Student: The target is a fungal lysozyme with this sequence: MRSSIFISAISFLPAALAAPMQISARDCVGPDVNPATIALIKEFEGFVPAPAPDPVGLPTVGYGHLCQSKNCGEVGFPFPLTEDTATQLLIQDVKAPQQTITLKTADGVHLNENQYGALVSWTFNVGPGNVATSSLLQRLNALEDVNTVLREELPQWKYGGGKVLPGLVRRRAAEVALGETASDVPALPVAC

The starting design, a helical minibinder, reads: QRRPGPGDAAQDREDARRLFDRLPPEEKERLRRLAAEAADLEAKRRIARAYRQSVQSLSPAERRELLRSASPGEISARIRELFEEALRRQ

This is the structural model for those sequences.
């Protein structure tokens, strides 16, 4: 008497159920721009070694860094910045423009590092909203010839206040020249 | 054709500062308040960009003439129109 021992341990341990890791669009920053791109941005932004208000009172430092706080407390380098630490700050700041170009270009678009850098420099200057709605991106994503699109579209971004700005004309020309510089180093597409 | 250099960006920044300092006190306060009260960092960037573009729409010669001989009211009239247009088009 006493015959009830349940052994109903059907242990199906499924093979580890790690779904393929999904990288969210927010996490895909894209490749780092090359030194030629950084040099172009530095040329047109200029250097501010310590936190200072711009004319409208917004705290700025480095190469076009708009601070999140009055004392620029988010900046991970001591003040005054050196050329080197300001360059490192700029490398951090271009992550958002890099992500914009990376996520907004279709996977069929192939960009070398110079074409990519030209677009990142443009995005840094004009802002992600303007880039997202641009005919430039539309033509790239239609798989038009990349250098033709850069040469025809970048120069259109020369206006401020409804007027042609000579500084923007020069900046766009420098970005076209960068993008037209031949390179065998690929930048996009990347897996996102 | 001269390539832009670090000196050009520094000069544009200095001219923007000098012209701003010549604005009437109430206009300076208005622009600073607009920037400070902007909803987020991108909105603040749009305001700062609009002011820089208003100055950049003036040639270096025009900037020098304004700084040399214009009243604060004349500078304000010129900058305000350019600023409002630049802001509207962003």
């Amino acid at each position: 008497m006493r015959s009830s021992i349940f052994i109903s341990a059907i242990s199906f341990l499924p093979a580890a159920l790690a779904a393929p890791m999904q990288i969210s669009a927010r996490d895909c920053v894209g490749p780092d721009v090359n030194p030629a791109t950084i040099a172009l941005i530095k040329e047109f932004e200029g250097f501010v070694p310590a936190p200072a208000p711009d004319p409208v009172g917004l705290p700025t430092v480095g190469y076009g860094h708009l601070c999140q706080s009055k004392n620029c407390g988010e900046v991970g380098f001591p003040f005054p910045l050196t050329e080197d630490t300001a360059t490192q700050l700029l490398i951090q700041d271009v992550k958002a423009p890099q992500q914009t170009i990376t996520l907004k270009t279709a996977d069929g678009v192939h960009l070398n590092e110079n074409q990519y850098g030209a677009l990142v420099s443009w995005t840094f200057n004009v802002g992600p909203g303007n880039v997202a709605t641009s005919s430039l991106l539309q033509r790239l994503n239609a798989l038009e010839d990349v250098n033709t699109v850069l040469r025809e579209e970048l120069p259109q971004w020369k206006y401020g206040g409804g007027k042609v700005l000579p500084g923007l004309v020069r900046r766009r020309a420098a970005e076209v020249a960068l993008g037209e510089t031949a390179s065998d180093v690929p930048a996009l597409p990347v897996a996102c | 054709q001269r390539r832009p250099g670090p000196g050009d960006a520094a000069q544009d920044r200095e001219d923007a500062r000098r012209l701003f300092d010549r604005l009437p006190p109430e206009e300076k306060e208005r622009l600073r308040r607009l920037a400070a009260e902007a909803a987020d960092l991108e909105a603040k960037r749009r305001i700062a960009r609009a002011y820089r573009q208003s100055v950049q729409s003036l040639s270096p010669a025009e900037r020098r003439e304004l700084l040399r001989s214009a009243s604060p009211g004349e500078i304000s009239a010129r900058i305000r129109e350019l600023f409002e247009e630049a802001l509207r088009r962003q």

Where does the binder sit?

Tutor: It spans the target's P55 and V56 loop, L66, the region around N125, and the loop from W157 to L165. Binder F20, R32 and Y51 gather around target P55 and V56, while binder helices 3 and 5 meet the glycines at target positions 160 to 162. Every structure and binding effect here comes from computational prediction, not measurement. Each variant mutates the parent, the best binder so far, and is compared with it.

Student: What does A86G do, in helix 5?

Tutor: It is predicted to boost binding greatly, and it becomes the parent. Alanine and glycine both only graze target G161, so the contacts don't explain the gain. Perhaps losing the methyl group lets the helix settle against that glycine-rich loop.

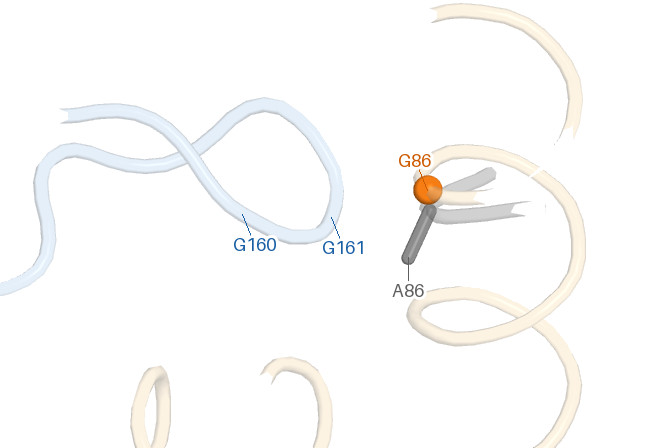
A86G beside target G160 and G161, with the old side chain gray, the new one orange and target residues blue. These views use one predicted model apiece and draw its polar contacts as dashes; some don't hold up in repeat predictions, and the text doesn't count them.

Student: And G5S/R78F, in the opening loop and helix 5?

Tutor: The calculation strongly disfavors it, and the parent stays. Binder G5 brushes target E43, and binder R78 lies near the like charge of target K163. Removing that repulsion might seem helpful, yet the variant has no reliable placement on the target. Either mutation could be responsible.

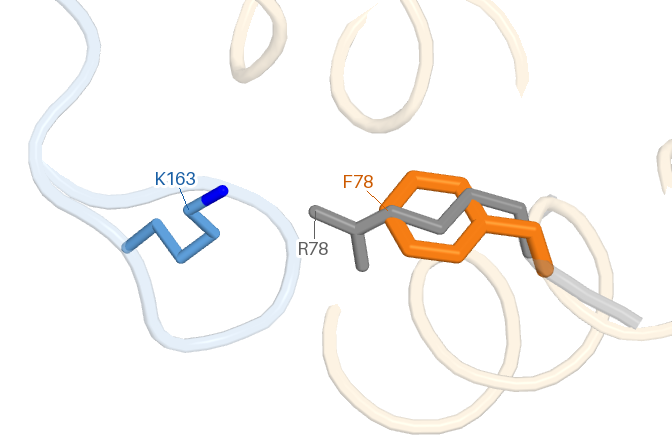
R78F near target K163, overlaid on the parent's pose.

Student: What about A9R/A48V, in helices 1 and 3?

Tutor: Predicted binding is improved, and both carry forward. Binder R9 rests on target G46, which alanine only skimmed, while V48 lightly touches target D54 and G57. Elsewhere, binder R3 and R52 gain salt bridges to target E43 and D54, and binder L31 meets target V56. Binder R13 loses its hold on target E45 and V48, as does binder A35 on target L58. The gain may come from this wider rearrangement.

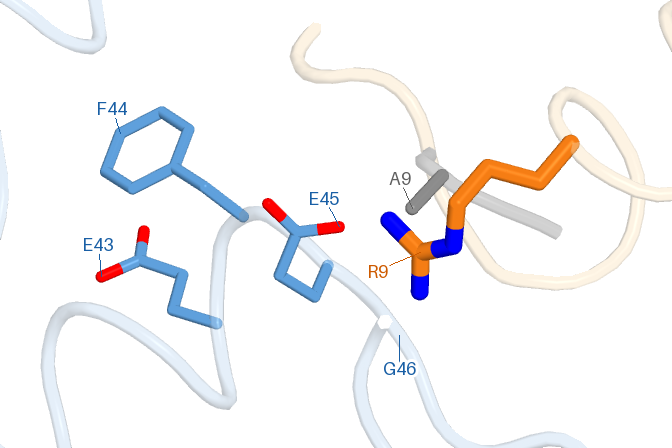
A9R alongside target E43, F44, E45 and G46.

Student: How does F20E/L82M fare, in helices 1 and 5?

Tutor: It is predicted to be highly deleterious. In the parent, F20 lies against target P55 and V56, and L82 grazes target G161 and K163; the variant finds no dependable pose. A carboxylate is a poor partner for proline and valine, which makes F20E suspect, though L82M may contribute.

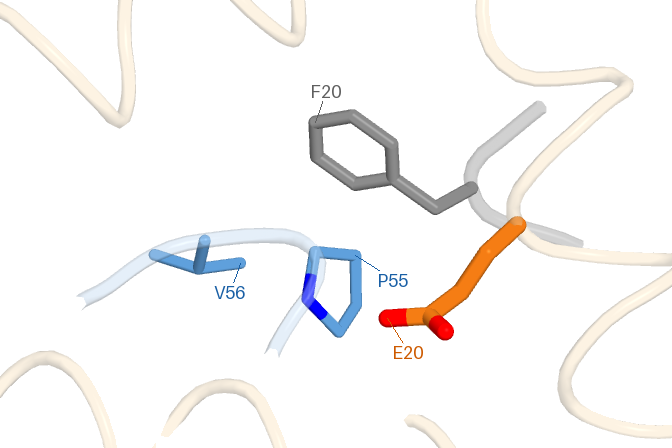
F20E by target P55 and V56, superimposed on the parent's pose.

Student: What happens with F20Y alone?

Tutor: Predicted binding is sharply reduced. Tyrosine still presses on target P55 and V56, so the contacts leave this unexplained. One possibility is that its hydroxyl enters a nonpolar environment without a hydrogen-bond partner.

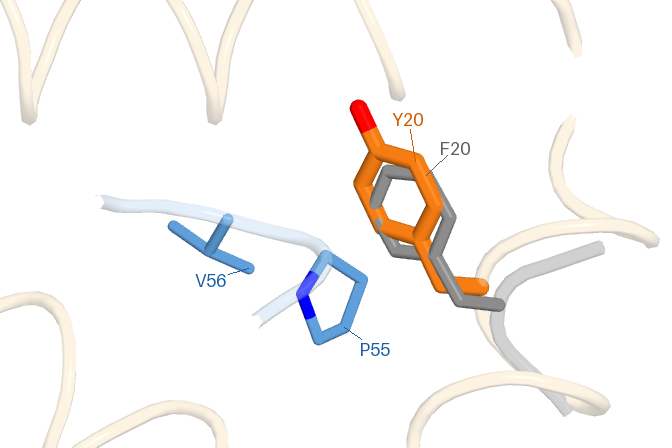
F20Y with target P55 and V56.

Student: And S57P, in helix 3?

Tutor: It is computed to be very unfavorable. The parent's serine sits against target K163, but with proline the model cannot place the binder confidently. Proline lacks a backbone NH and may distort the helix that supplies much of the interface.

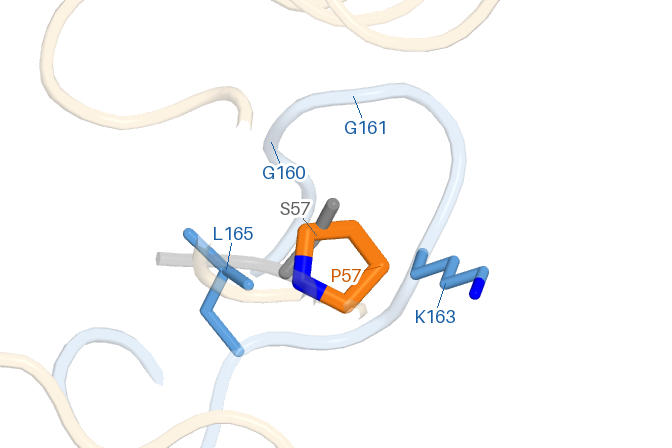
S57P near target G160, G161, K163 and L165, overlaid on the parent's pose.

Student: What comes of F20Y/R32M/K44R/R89I?

Tutor: It is predicted to diminish binding severely, leaving no trustworthy pose. In the parent, F20 and R32 cover target V56, R32 hydrogen-bonds to the backbone of target P55, K44 brushes target L66, and R89 leans on target Y159. Methionine cannot supply arginine's hydrogen bond, but F20Y is already costly alone, so the other three cannot be judged.

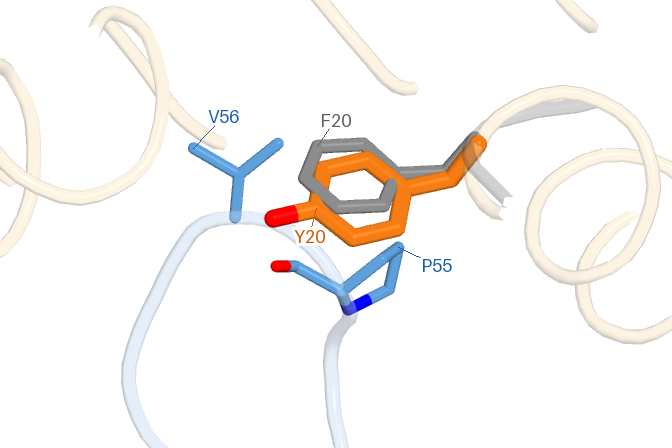
F20Y by target P55 and V56, with the variant laid onto the parent's pose.

Student: What about E42A/E85Q, in helices 3 and 5?

Tutor: The calculation disfavors it, and it is dropped. Binder E42 packs against target P128, whereas alanine keeps no consistent contact. Binder E85 lies on target G161 and G162, which glutamine only skims. Both contacts loosen as both negative charges go, so their effects can't be separated.

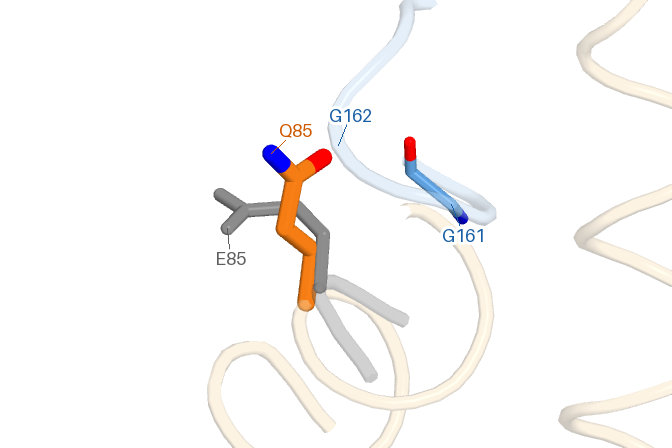
E85Q next to target G161 and G162.

Student: And K44E, in helix 3?

Tutor: Predicted binding is greatly reduced, with the binder's placement now uncertain. The lysine only grazes target L66, too little contact to account for this. The charge reversal may upset the binder's own helices or its electrostatic match to the target.

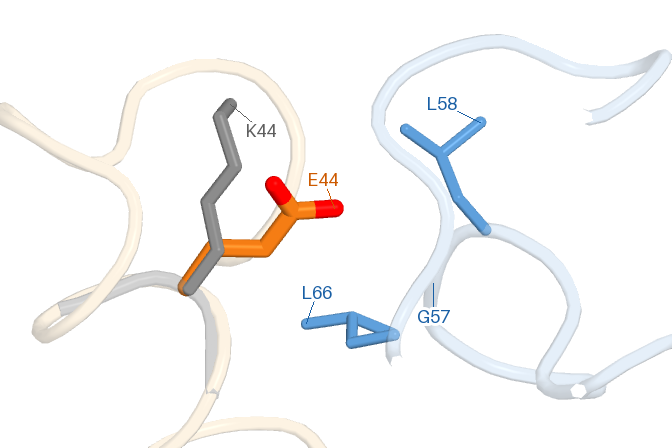
K44E near target G57, L58 and L66, superimposed on the parent's pose.

Student: What does G86A do?

Tutor: It is predicted to be strongly deleterious. Glycine lightly touches target G161 and G162, and alanine only G161. The contact change is small, but reversing the first mutation supports the idea that there is little room here.

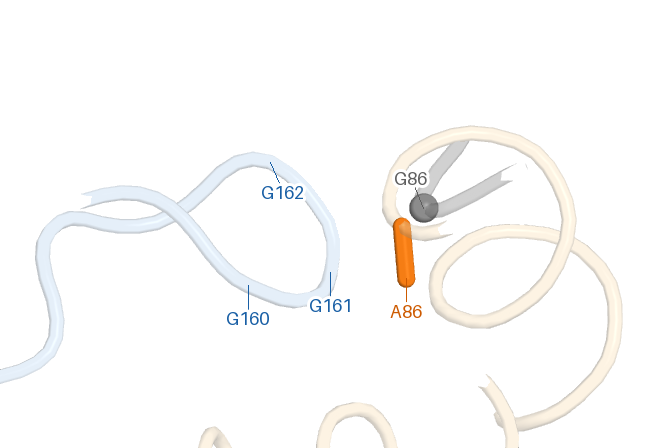
G86A beside target G160, G161 and G162.

Student: How about F20K?

Tutor: It is computed to be highly unfavorable. The ring that covers target P55 and V56 is gone, and no convincing pose emerges. With tyrosine and the glutamate-containing variant also disfavored, the position seems to need a wholly nonpolar side chain.

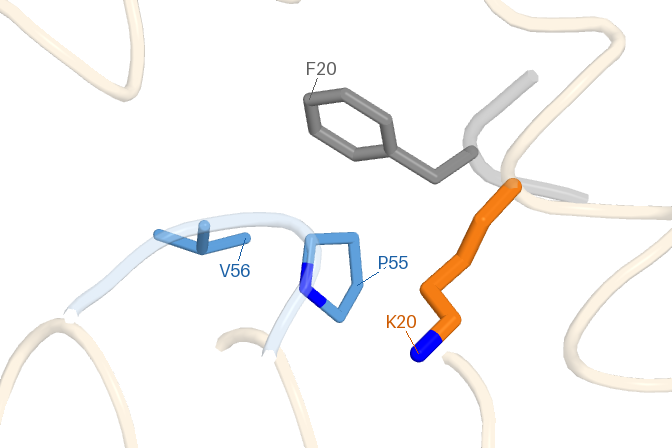
F20K by target P55 and V56, overlaid on the parent's pose.

Student: And R45L, in helix 3?

Tutor: That is predicted to diminish binding drastically. Binder R45 lies against target L66, yet leucine, a seemingly natural partner, yields no reliable complex. Arginine's reach or polar tip probably matters as well as its greasy stem.

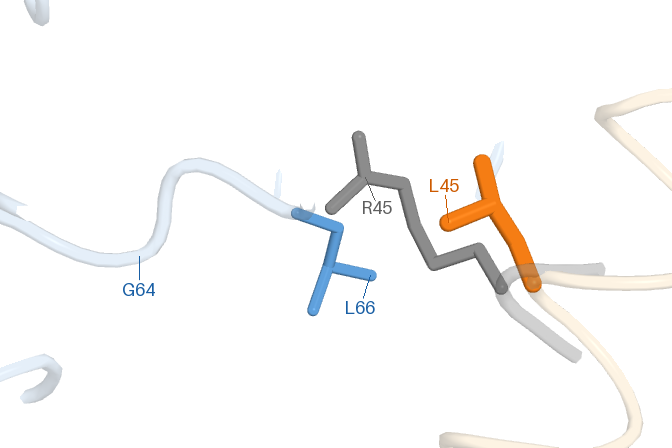
R45L with target G64 and L66.

Student: What about Q1D/Q90L, at the two ends?

Tutor: It is predicted to be beneficial and becomes the parent. Binder Q1 has no lasting contact, but D1 forms a salt bridge with target R170. Binder Q90 only brushes target N130, whereas L90 nestles against target N130 and W157 and makes backbone-to-backbone hydrogen bonds with K158 and Y159. Binder R89 also gains a hydrogen bond to target Y159. Both ends acquire suitable partners, so either may help.

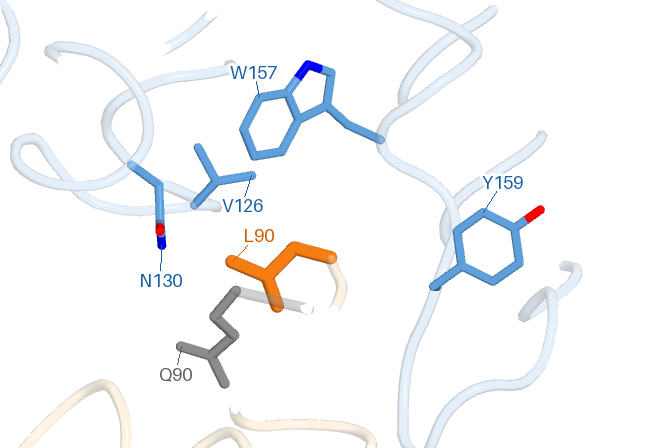
Q90L among target V126, N130, W157 and Y159, with the old binder laid onto the new pose.

Student: And D1M/L90Q?

Tutor: Predicted binding is reduced, so D1 and L90 stay. Methionine touches target R170 but cannot form the salt bridge. Glutamine again just skims target N130, giving up the tryptophan packing and backbone bonds. Binder R89 loses its bond to target Y159, though binder R9 gains one to the backbone of target E43. Once more, the ends change together and neither is isolated.

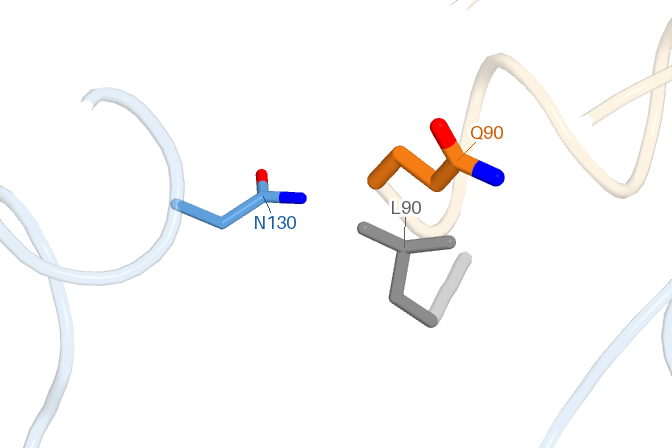
L90Q by target N130, with the old binder laid onto the new pose.

Student: What does G86A do in this parent?

Tutor: The calculation again disfavors it heavily. Alanine keeps a faint contact with target G161 but not G162. Binder L90 stops packing on target N130 and W157, and binder R89 loses its bond to target Y159. A new salt bridge from binder E62 to target K163 and a bond from L90's backbone to target N130 apparently don't compensate. The methyl group may displace the binder's tail.

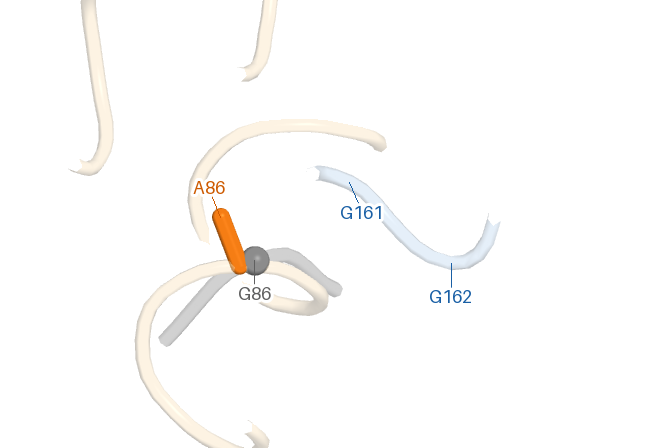
G86A next to target G161 and G162.

Student: How does V48T/R49L/Q53G/L90V fare?

Tutor: It is computed to be very unfavorable, without a dependable pose. In the parent, V48 grazes target D54 and G57, R49 hydrogen-bonds to the backbone of target N125, Q53 lies on target G160 and L165, and L90 holds against target W157. Leucine cannot replace arginine's bond, glycine removes a side chain, and valine shortens the reach. Any of the four could matter.

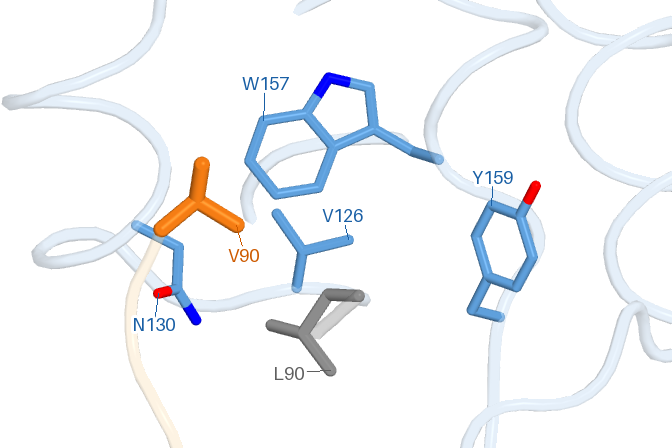
L90V among target V126, N130, W157 and Y159, overlaid on the parent's pose.

Student: And R9G/R17V/R49V/E62W?

Tutor: Predicted binding is greatly reduced, and the placement is unresolved. The parent's R9 rests on target G46, while R17 and E62 only brush target P55 and K163. This variant also removes the R49 side chain that bonds to target N125. That is suggestive, but R49 is never changed alone.

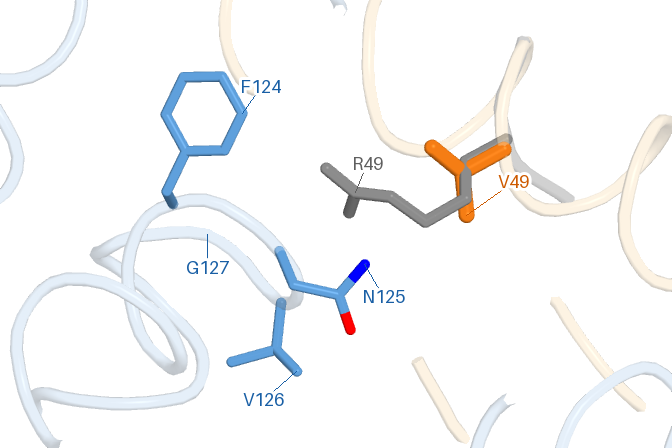
R49V near target F124, N125, V126 and G127.

Student: What about P4A/R13M/E42D/L90F?

Tutor: It is favored by the calculation, and all four are kept. Binder F90 packs against target N125, V126, W157 and L168, retaining a backbone bond with Y159 but not K158. Binder D42 keeps glutamate's contact with target P128 and its bond to the G129 backbone, and adds G127. Binder A4 touches target R170 less than proline does, and M13 grazes target P53 and D54 instead of V48. The larger ring plausibly fills a mostly nonpolar pocket better, though its contribution isn't isolated.

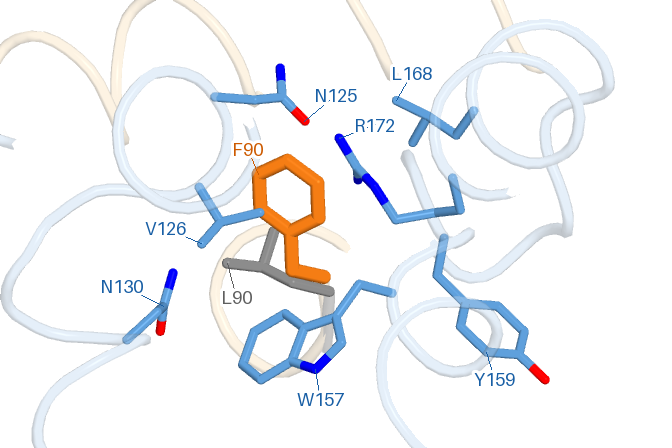
L90F surrounded by target N125, V126, N130, W157, Y159, L168 and R172.

Student: Which design is best overall?

Tutor: That one. Its predicted binding is far better than the start's, and its interface is modelled with confidence. Its sequence is: DRRAGPGDRAQDMEDARRLFDRLPPEEKERLRRLAAEAADLDAKRRIVRAYRQSVQSLSPAERRELLRSASPGEISARIRELFEEGLRRF

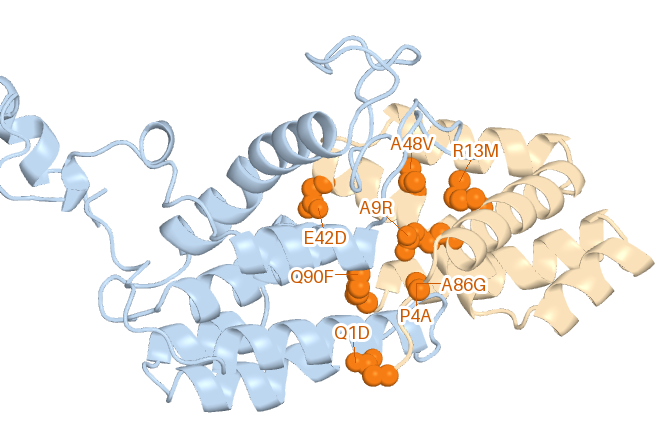
The final complex, with the target pale blue, the binder pale orange and side chains that differ from the start as orange spheres.

Student: So what does this target want from a binder?

Tutor: The predictions favor nonpolar cover for target P55 and V56, provided by binder F20 with L31, A35 and Y51. They favor glycine at binder position 86, by the target's glycine-rich loop, where binder Q53, L82 and E85 also lie. A large hydrophobic residue at binder position 90 appears to suit the pocket at target V126, W157 and L168, although it always changes alongside other residues.

Arginines supply much of the modelled polar interface. Binder R32, R45 and R49 bond to the backbones of target P55, G64 and N125, binder R52 pairs with target D54, and binder R89 bonds to target Y159. Of these, only R45 is tested alone. An acidic residue at binder position 42 fits beside target P128 and G129.

In the binder, the predictions argue against a hydroxyl or charge at 20, glutamate at 44, leucine at 45, proline at 57, and even a methyl group at 86.